The starting design is a 71-residue minibinder of three helices, two of which lie across the strands and nearby loops of its target, chaperonin cpn10 from Callevirus. All structures and binding effects described here are computed, and none is measured.

Target sequence: MSKTKTICIMKDFIGVGLKIGDKVGFVVPRYRTLKEGTILKLGNKMATIGYPDSKGKEVKVTRYYSQVVFVGSATK

Starting design: MSEEVRESILRIAKKVIKNFIESGNYKEALRVAKKFLERFFDELEGDQEELEEVIKELEEAYEEYVKEAEQ

This is the structural model for those sequences.
């Protein structure tokens, strides 16, 4: 009988649980602004977030969970 | 900071409030949104006067969202 793995819920800086596909707000220091992006991957310390740049191309960034805030789910 | 950045911060903070209110967590909605603003104003090099102005706008939006939710 194999152990059931416990899925650790990664949380934003205010304690909202995150899952792949969630929309999050985060800082883009280069432009000194906040952007919305979609969580692509949940790593141990950092989430990988994708968002379209001004030309519409997907850009991937990583942020510590303390640097993001949940703003919506992909399905409502 | 620029007007565009200020509007972006406010838009995201309002979404945080709405999400908490829609989940029925009125008490945390404003506190959490203010914590978000304070956290990111430092990273965006906003000054304290701008933060206070944005917080006032956020408080007004919170009251409106609560009224809508109670209708």
């Amino acid at each position: 009988m194999s152990k059931t793995k416990t899925i650790c819920i990664m949380k934003d800086f205010i304690g909202v649980g995150l899952k792949i596909g969630d929309k999050v707000g985060f800082v883009v220091p280069r432009y000194r602004t906040l952007k919305e992006g979609t969580i692509l991957k949940l790593g141990n310390k950092m989430a990988t977030i994708g968002y379209p740049d001004s030309k519409g191309k997907e850009v991937k960034v990583t942020r510590y969970y303390s640097q993001v805030v949940f703003v919506g789910s992909a399905t409502k | 900071m620029s007007e565009e950045v200020r509007e972006s911060i406010l838009r995201i903070a309002k979404k945080v409030i709405k999400n908490f209110i829609e989940s029925g967590n009125y008490k945390e909605a404003l506190r959490v949104a203010k914590k978000f603003l304070e956290r990111f104003f430092d990273e965006l090099e906003g000054d304290q006067e701008e933060l206070e102005e944005v917080i006032k706008e956020l408080e007004e939006a919170y009251e409106e969202y609560v009224k809508e939710a109670e209708q």

From helix 1, Ile9 and Ile12 rest on target Leu34, and Lys15 forms a salt bridge with target Glu36. From helix 2, Phe36 and Phe40 cover a hydrophobic patch made of target Phe13, Val27, Leu34 and Val69. In the following loop, Glu45 pairs with target Arg32. Each round makes replacements in the running best, initially this design.

Round 1 makes F36L and R39K in helix 2. Phe36 touches target Phe13, Leu34 and Val69, while Arg39 lies against target Phe13 and hydrogen-bonds to the Ser66 backbone. What this variant is predicted to do to binding is improve it, and it becomes the running best. Lys39 keeps both of the arginine's contacts, whereas Leu36 touches only target Val69, which binder Phe40 now reaches too. A smaller residue at 36 may let the helix settle better, though neither replacement is tested alone.

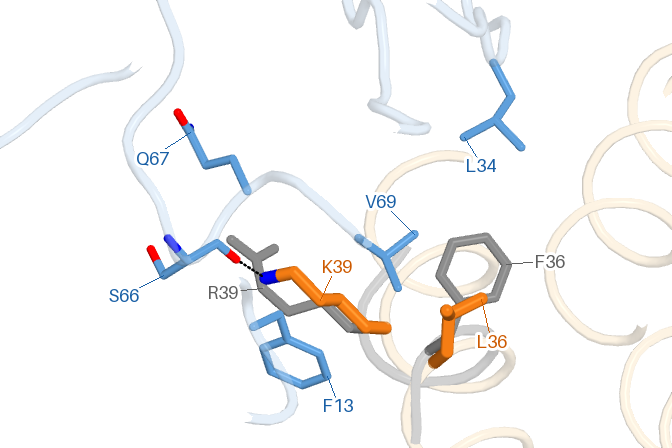
R39K and F36L near target Phe13, Leu34, Ser66 and Val69, with old side chains in gray, new ones in orange and target residues in blue. Throughout, dashed lines are the polar contacts of just the one model drawn; the text follows the consensus of the predictions, so the two can differ.

Round 2 combines K39L with E59M. Lys39 contacts target Phe13 and Ser66, and Glu59, in helix 3, has no lasting target contact. Grafting the pair onto the running best loosens its predicted grip, so both are dropped. The variant cannot be placed reliably on the target. Leucine cannot make the lysine's hydrogen bond, but the cost could equally come from losing a charge on helix 3.

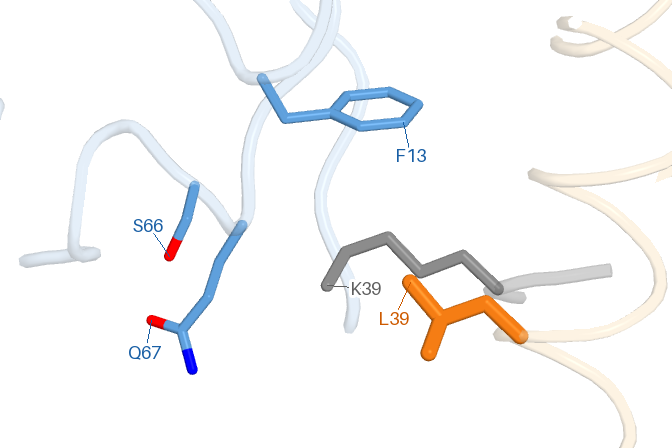
K39L beside target Phe13, Ser66 and Gln67.

Round 3 tries V5N early in helix 1, where Val5 leans on target Thr33. The variant's affinity is estimated to be higher than that of the running best, and Asn5 is carried forward. It still touches target Thr33, adds a backbone hydrogen bond with it, and bonds to the backbone of target Tyr31. Binder Ser8 also gains a bond to the target's Leu34 backbone. An amide probably suits this spot because it can pair with exposed backbone groups, which valine's side chain cannot.

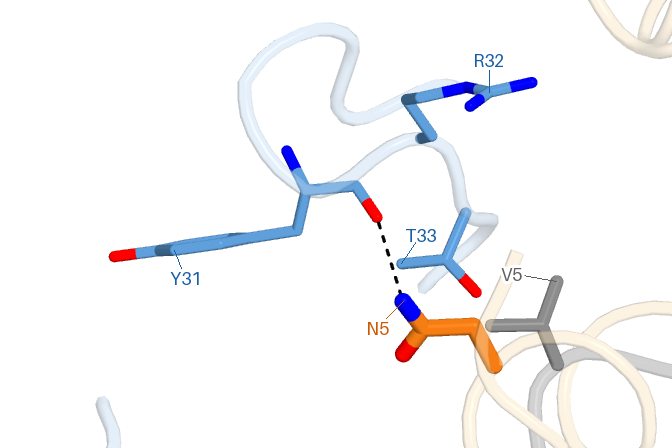
V5N with target Tyr31, Arg32 and Thr33.

Round 4 introduces E43K in helix 2, where Glu43 only grazes target Val27 and Gln67. What follows for predicted binding is severe impairment, and Glu43 stays. No dependable bound structure emerges, and the old contacts are too light to explain the loss. Charge is a plausible cause, since lysine may be repelled by the target's Arg32 and Arg63.

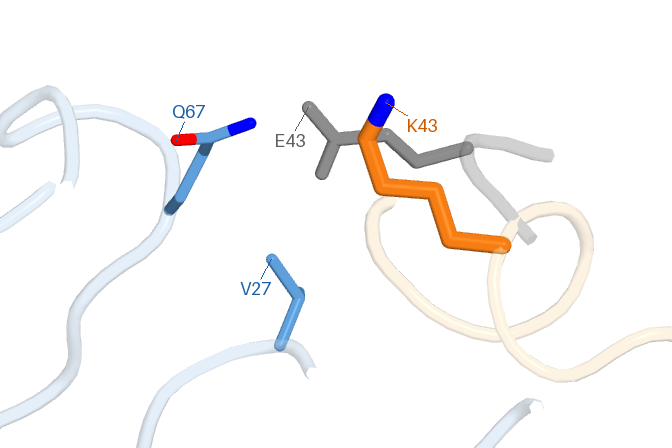
E43K overlaid on the earlier design's pose, with target Val27 and Gln67.

Round 5 pairs N19V with E43M. Asn19, in helix 1, hydrogen-bonds to the backbone of target Val71, and Glu43 brushes target Val27 and Gln67. The computed effect on binding is to reduce it sharply, so the running best stands. Where the variant would sit is uncertain. Valine gives up a side-chain hydrogen bond and methionine again removes the negative charge at 43, and either could matter.

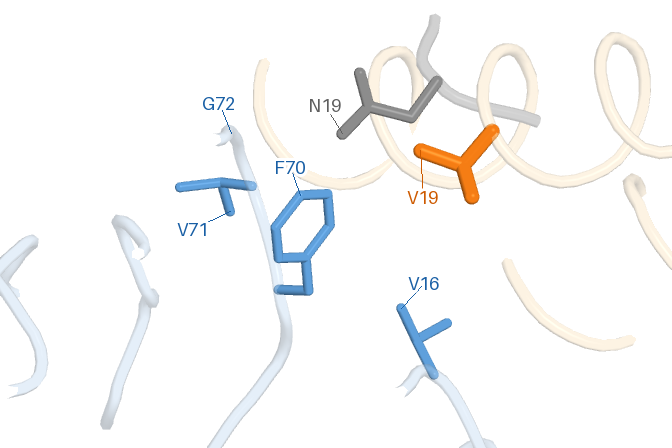
N19V near target Val16, Phe70, Val71 and Gly72.

Round 6 makes S8L, I9H and K39Y. Ser8 bonds to the backbone of target Leu34, Ile9 rests on target Thr33 and Leu34, and Lys39 lies against target Phe13 and Ser66. Adding these to the running best greatly loosens its modelled grip, and none is kept. There is no trustworthy arrangement from which to read new contacts. A polar histidine against target Leu34 is one suspect, but the three effects cannot be separated.

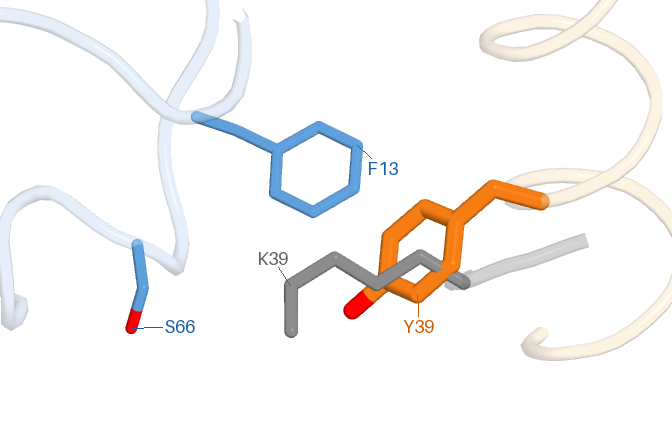
K39Y next to target Phe13 and Ser66.

Round 7 tests D42A, at a helix 2 position with no persistent target contact. Estimated affinity is close to that of the running best, which is left as it is. Ala42 also stays clear of the target, while contacts with target Arg32 shift: binder Glu45 gains a salt bridge and binder Leu44 loses a backbone hydrogen bond. Unlike its neighbour Glu43, this acidic residue appears dispensable.

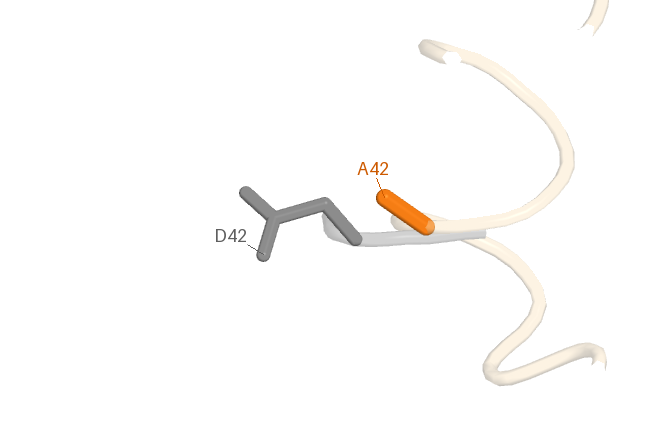
D42A, with no target residue near enough to draw.

Round 8 brings together N19M, V32L and F40Y. Asn19 bonds to the target's Val71 backbone, Val32 touches target Ile14, and Phe40 covers target Val27 and Leu34. The predicted result is a large impairment of binding, and the variant is set aside. Its placement is unresolved. Possible causes include the lost amide at 19, extra bulk at 32 and a tyrosine hydroxyl pushed into a hydrophobic patch.

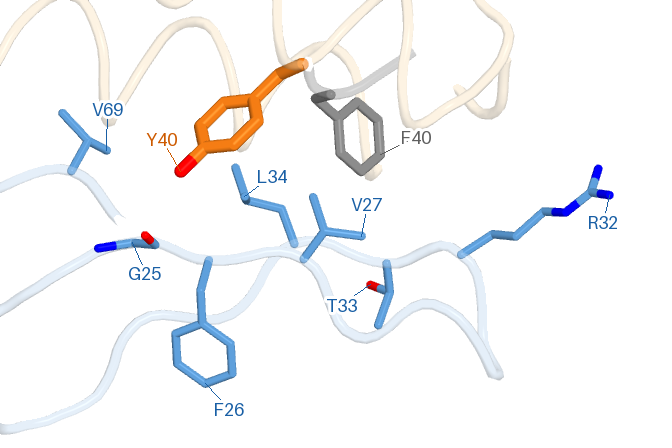
F40Y among target Gly25, Phe26, Val27, Leu34 and Val69.

Round 9 changes helix 2 by V32A, K35R and L36M. Val32 touches target Ile14, Lys35 skims target Phe13, and Leu36 now meets target Phe13 and Val69. What the variant is expected to do to binding is improve it, and all three replacements are kept. Ala32 still reaches target Ile14, Arg35 lightly touches target Phe13 and Ile14, and Met36 sits on target Val69. Binder Asn5 trades its earlier contacts for a bond to the target's Arg32 backbone. Less bulk at 32 and a flexible chain at 36 may ease the fit, but the credit belongs to the set.

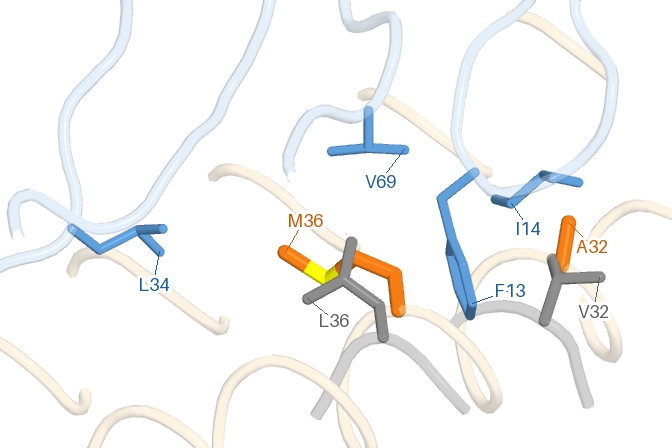
L36M and V32A with target Phe13, Ile14, Leu34 and Val69.

Round 10 makes L37A in helix 2, where Leu37 has no regular contact with the target. Grafting it onto the running best improves the predicted grip, and Ala37 is retained. The alanine makes no contact either. Elsewhere, binder Asn5 gains a bond to the target's Leu34 backbone, while Phe40 leaves target Gly25 and Leu44 leaves target Thr33. These shifts do not clearly explain the gain, which may reflect how the binder's helices pack together.

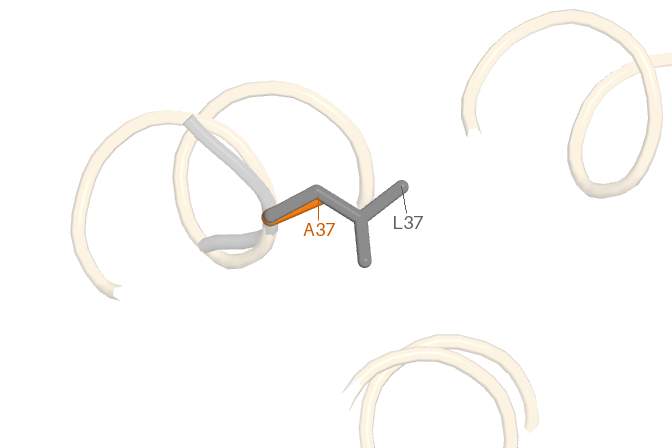
L37A, with no target residue within drawing range.

Round 11 tries I12L in helix 1, where Ile12 touches target Leu34, Glu36 and Val71. The variant's affinity is estimated to be higher, and it becomes the running best. Leu12 keeps target Leu34 and Val71, while binder Lys39 picks up target Gln67 and Leu44 regains target Thr33. Leucine and isoleucine are the same size, so the likely cause is shape: leucine branches farther from the backbone and generally suits a helix better.

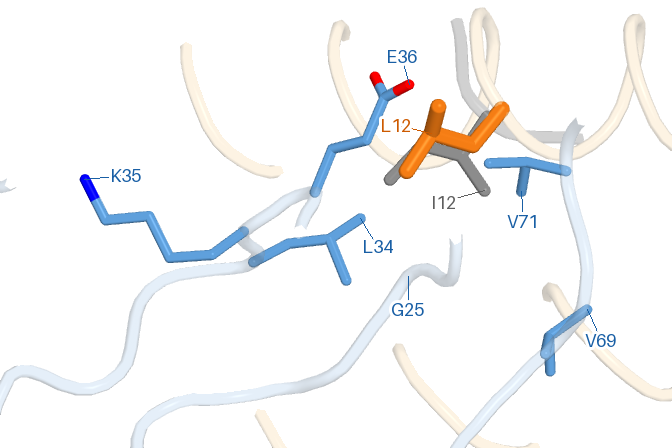
I12L facing target Leu34, Glu36, Val69 and Val71.

Round 12 applies N19R, M36R and L44S. Asn19 contacts target Phe70 and the Val71 backbone, Met36 sits on target Val69, and Leu44 lies against target Val27, Arg32 and Thr33. A steep fall in computed binding follows, and the replacements are discarded. No convincing complex is obtained. A charge facing target Val69, a smaller polar residue at 44 and the loss of Asn19 could each contribute.

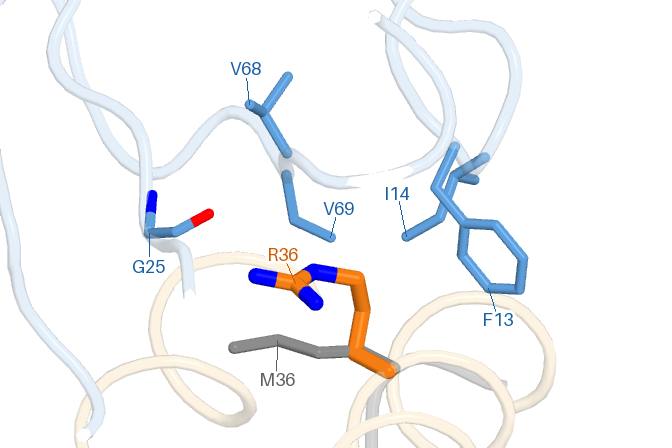
M36R overlaid on the earlier design's pose, with target Phe13, Ile14, Gly25, Val68 and Val69.

Round 13 tests Q48E in helix 3, where Gln48 makes no sustained target contact. What this does to predicted binding is essentially nothing, so Gln48 stays. Glu48 likewise remains off the interface. The salt bridge from binder Arg11 to target Glu36 disappears, which suggests that it is not critical by itself.

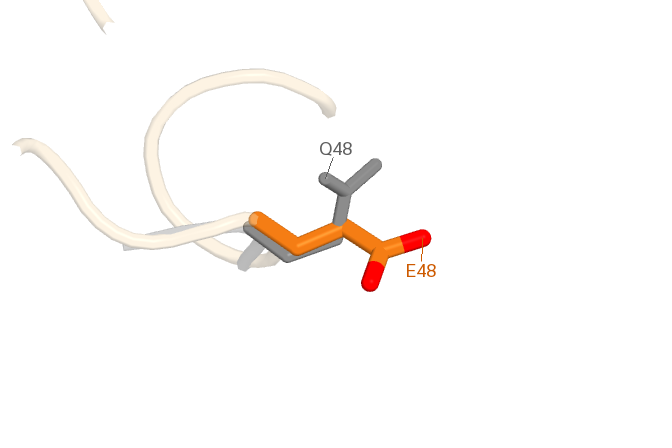
Q48E, with no target residue close enough to show.

Round 14 makes L12I and M36F, restoring two starting residues. Leu12 touches target Leu34 and Val71, and Met36 touches target Val69. Putting both into the running best greatly weakens its modelled grip, and neither is kept. Ile12 has the same partners as the leucine and Phe36 adds target Leu34, but binder Asn5 and Ser8 lose contacts with that residue and the Arg11 salt bridge goes. The rigid ring may crowd helix 1, adding to the cost of isoleucine implied by round 11.

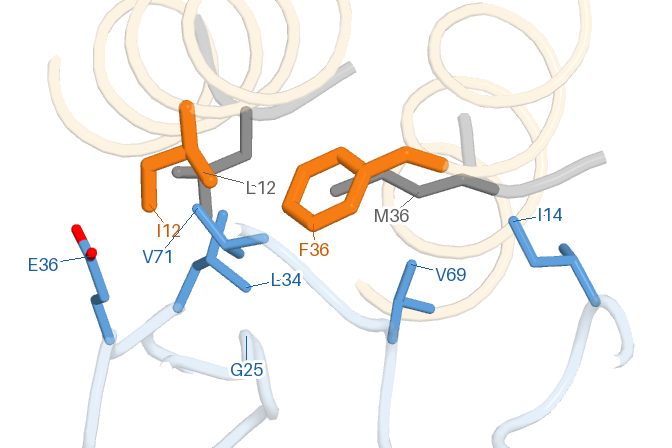
L12I and M36F near target Ile14, Leu34, Glu36, Val69 and Val71.

Round 15 combines L12I, R35L and E45W. Leu12 rests on target Leu34 and Val71, Arg35 now lies against target Phe13 and bonds to its backbone, and Glu45 just reaches target Arg32. Affinity is estimated to be far below that of the running best, which stands. Ile12 adds target Glu36 and Trp45 lies on target Arg32, but Leu35 hardly meets target Phe13, and binder Asn5 loses its bond to target Leu34. The added packing apparently cannot offset some mix of lost hydrogen bonds, lost charges and isoleucine's shape.

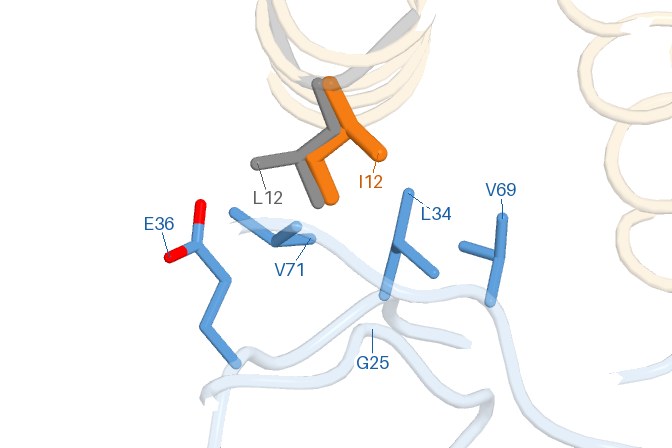
L12I beside target Gly25, Leu34, Glu36, Val69 and Val71.

Round 16 changes the binder by S8M, K39L and E63R. Ser8 touches target Leu34, Lys39 contacts target Phe13, Gln67 and the Ser66 backbone, and Glu63 in helix 3 has no stable target partner. What follows for predicted binding is enhancement, and all three are adopted. Met8 lies on target Leu34, Leu39 keeps only target Phe13, and the binder's Arg63 stays off the interface. Binder Glu43 gains a salt bridge with the target's own Arg63. Matching nonpolar surfaces at 8 and 39 may help, though no replacement is isolated. K39L also appeared in round 2, so its effect may depend on its surroundings, or E59M may have caused that loss.

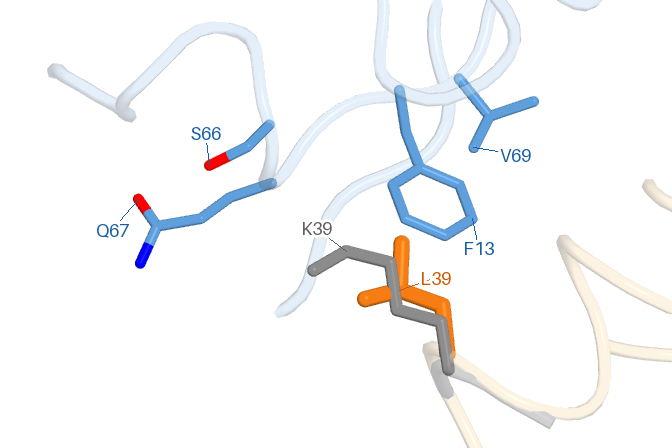
K39L with target Phe13, Ser66, Gln67 and Val69.

The round 16 variant is the best overall and is predicted to bind far better than the start, with a confidently modelled interface. It carries V5N, S8M, I12L, V32A, K35R, F36M, L37A, R39L and E63R.

Final design: MSEENREMILRLAKKVIKNFIESGNYKEALRAAKRMAELFFDELEGDQEELEEVIKELEEAYREYVKEAEQ

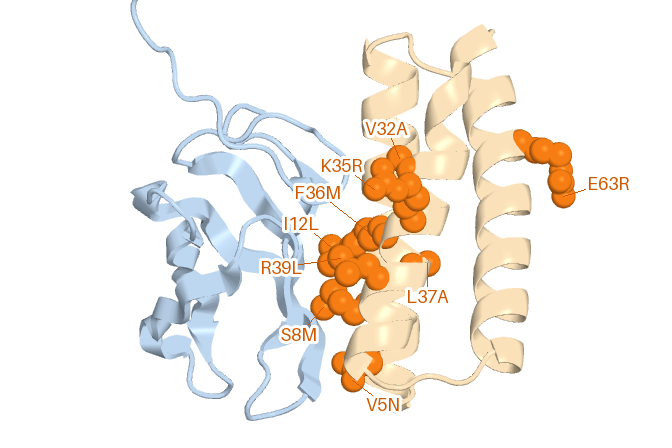
The final complex, with the target in pale blue, the binder in pale orange and side chains that differ from the start as orange spheres.

Against this target, the predictions favor a closely fitted hydrophobic centre. On helix 1, Met8, Ile9 and Leu12 gather around target Leu34, with leucine preferred to isoleucine at 12. On helix 2, Phe40 spans target Gly25 to Val27, Leu34 and Val69, flanked by Leu44 on target Val27 and Leu39 on target Phe13. The favored combinations have a small residue at 32 and a flexible nonpolar one at 36. Alanine is also preferred to leucine at 37, outside the interface.

Around that centre, the predictions favor polar side chains that bond to the target's backbone: Asn5 to Arg32 and Leu34, Asn19 to Val71, and Arg35 to Phe13. Charges are complementary, with binder Glu43 and Glu45 facing target Arg63 and Arg32, and binder Arg11 and Lys15 facing target Glu36. The clearest thing to avoid is lysine at binder position 43. Replacing Asn19, placing phenylalanine or arginine at 36, and making positions 9, 40 or 44 more polar also look unfavorable, although that evidence comes only from combined replacements.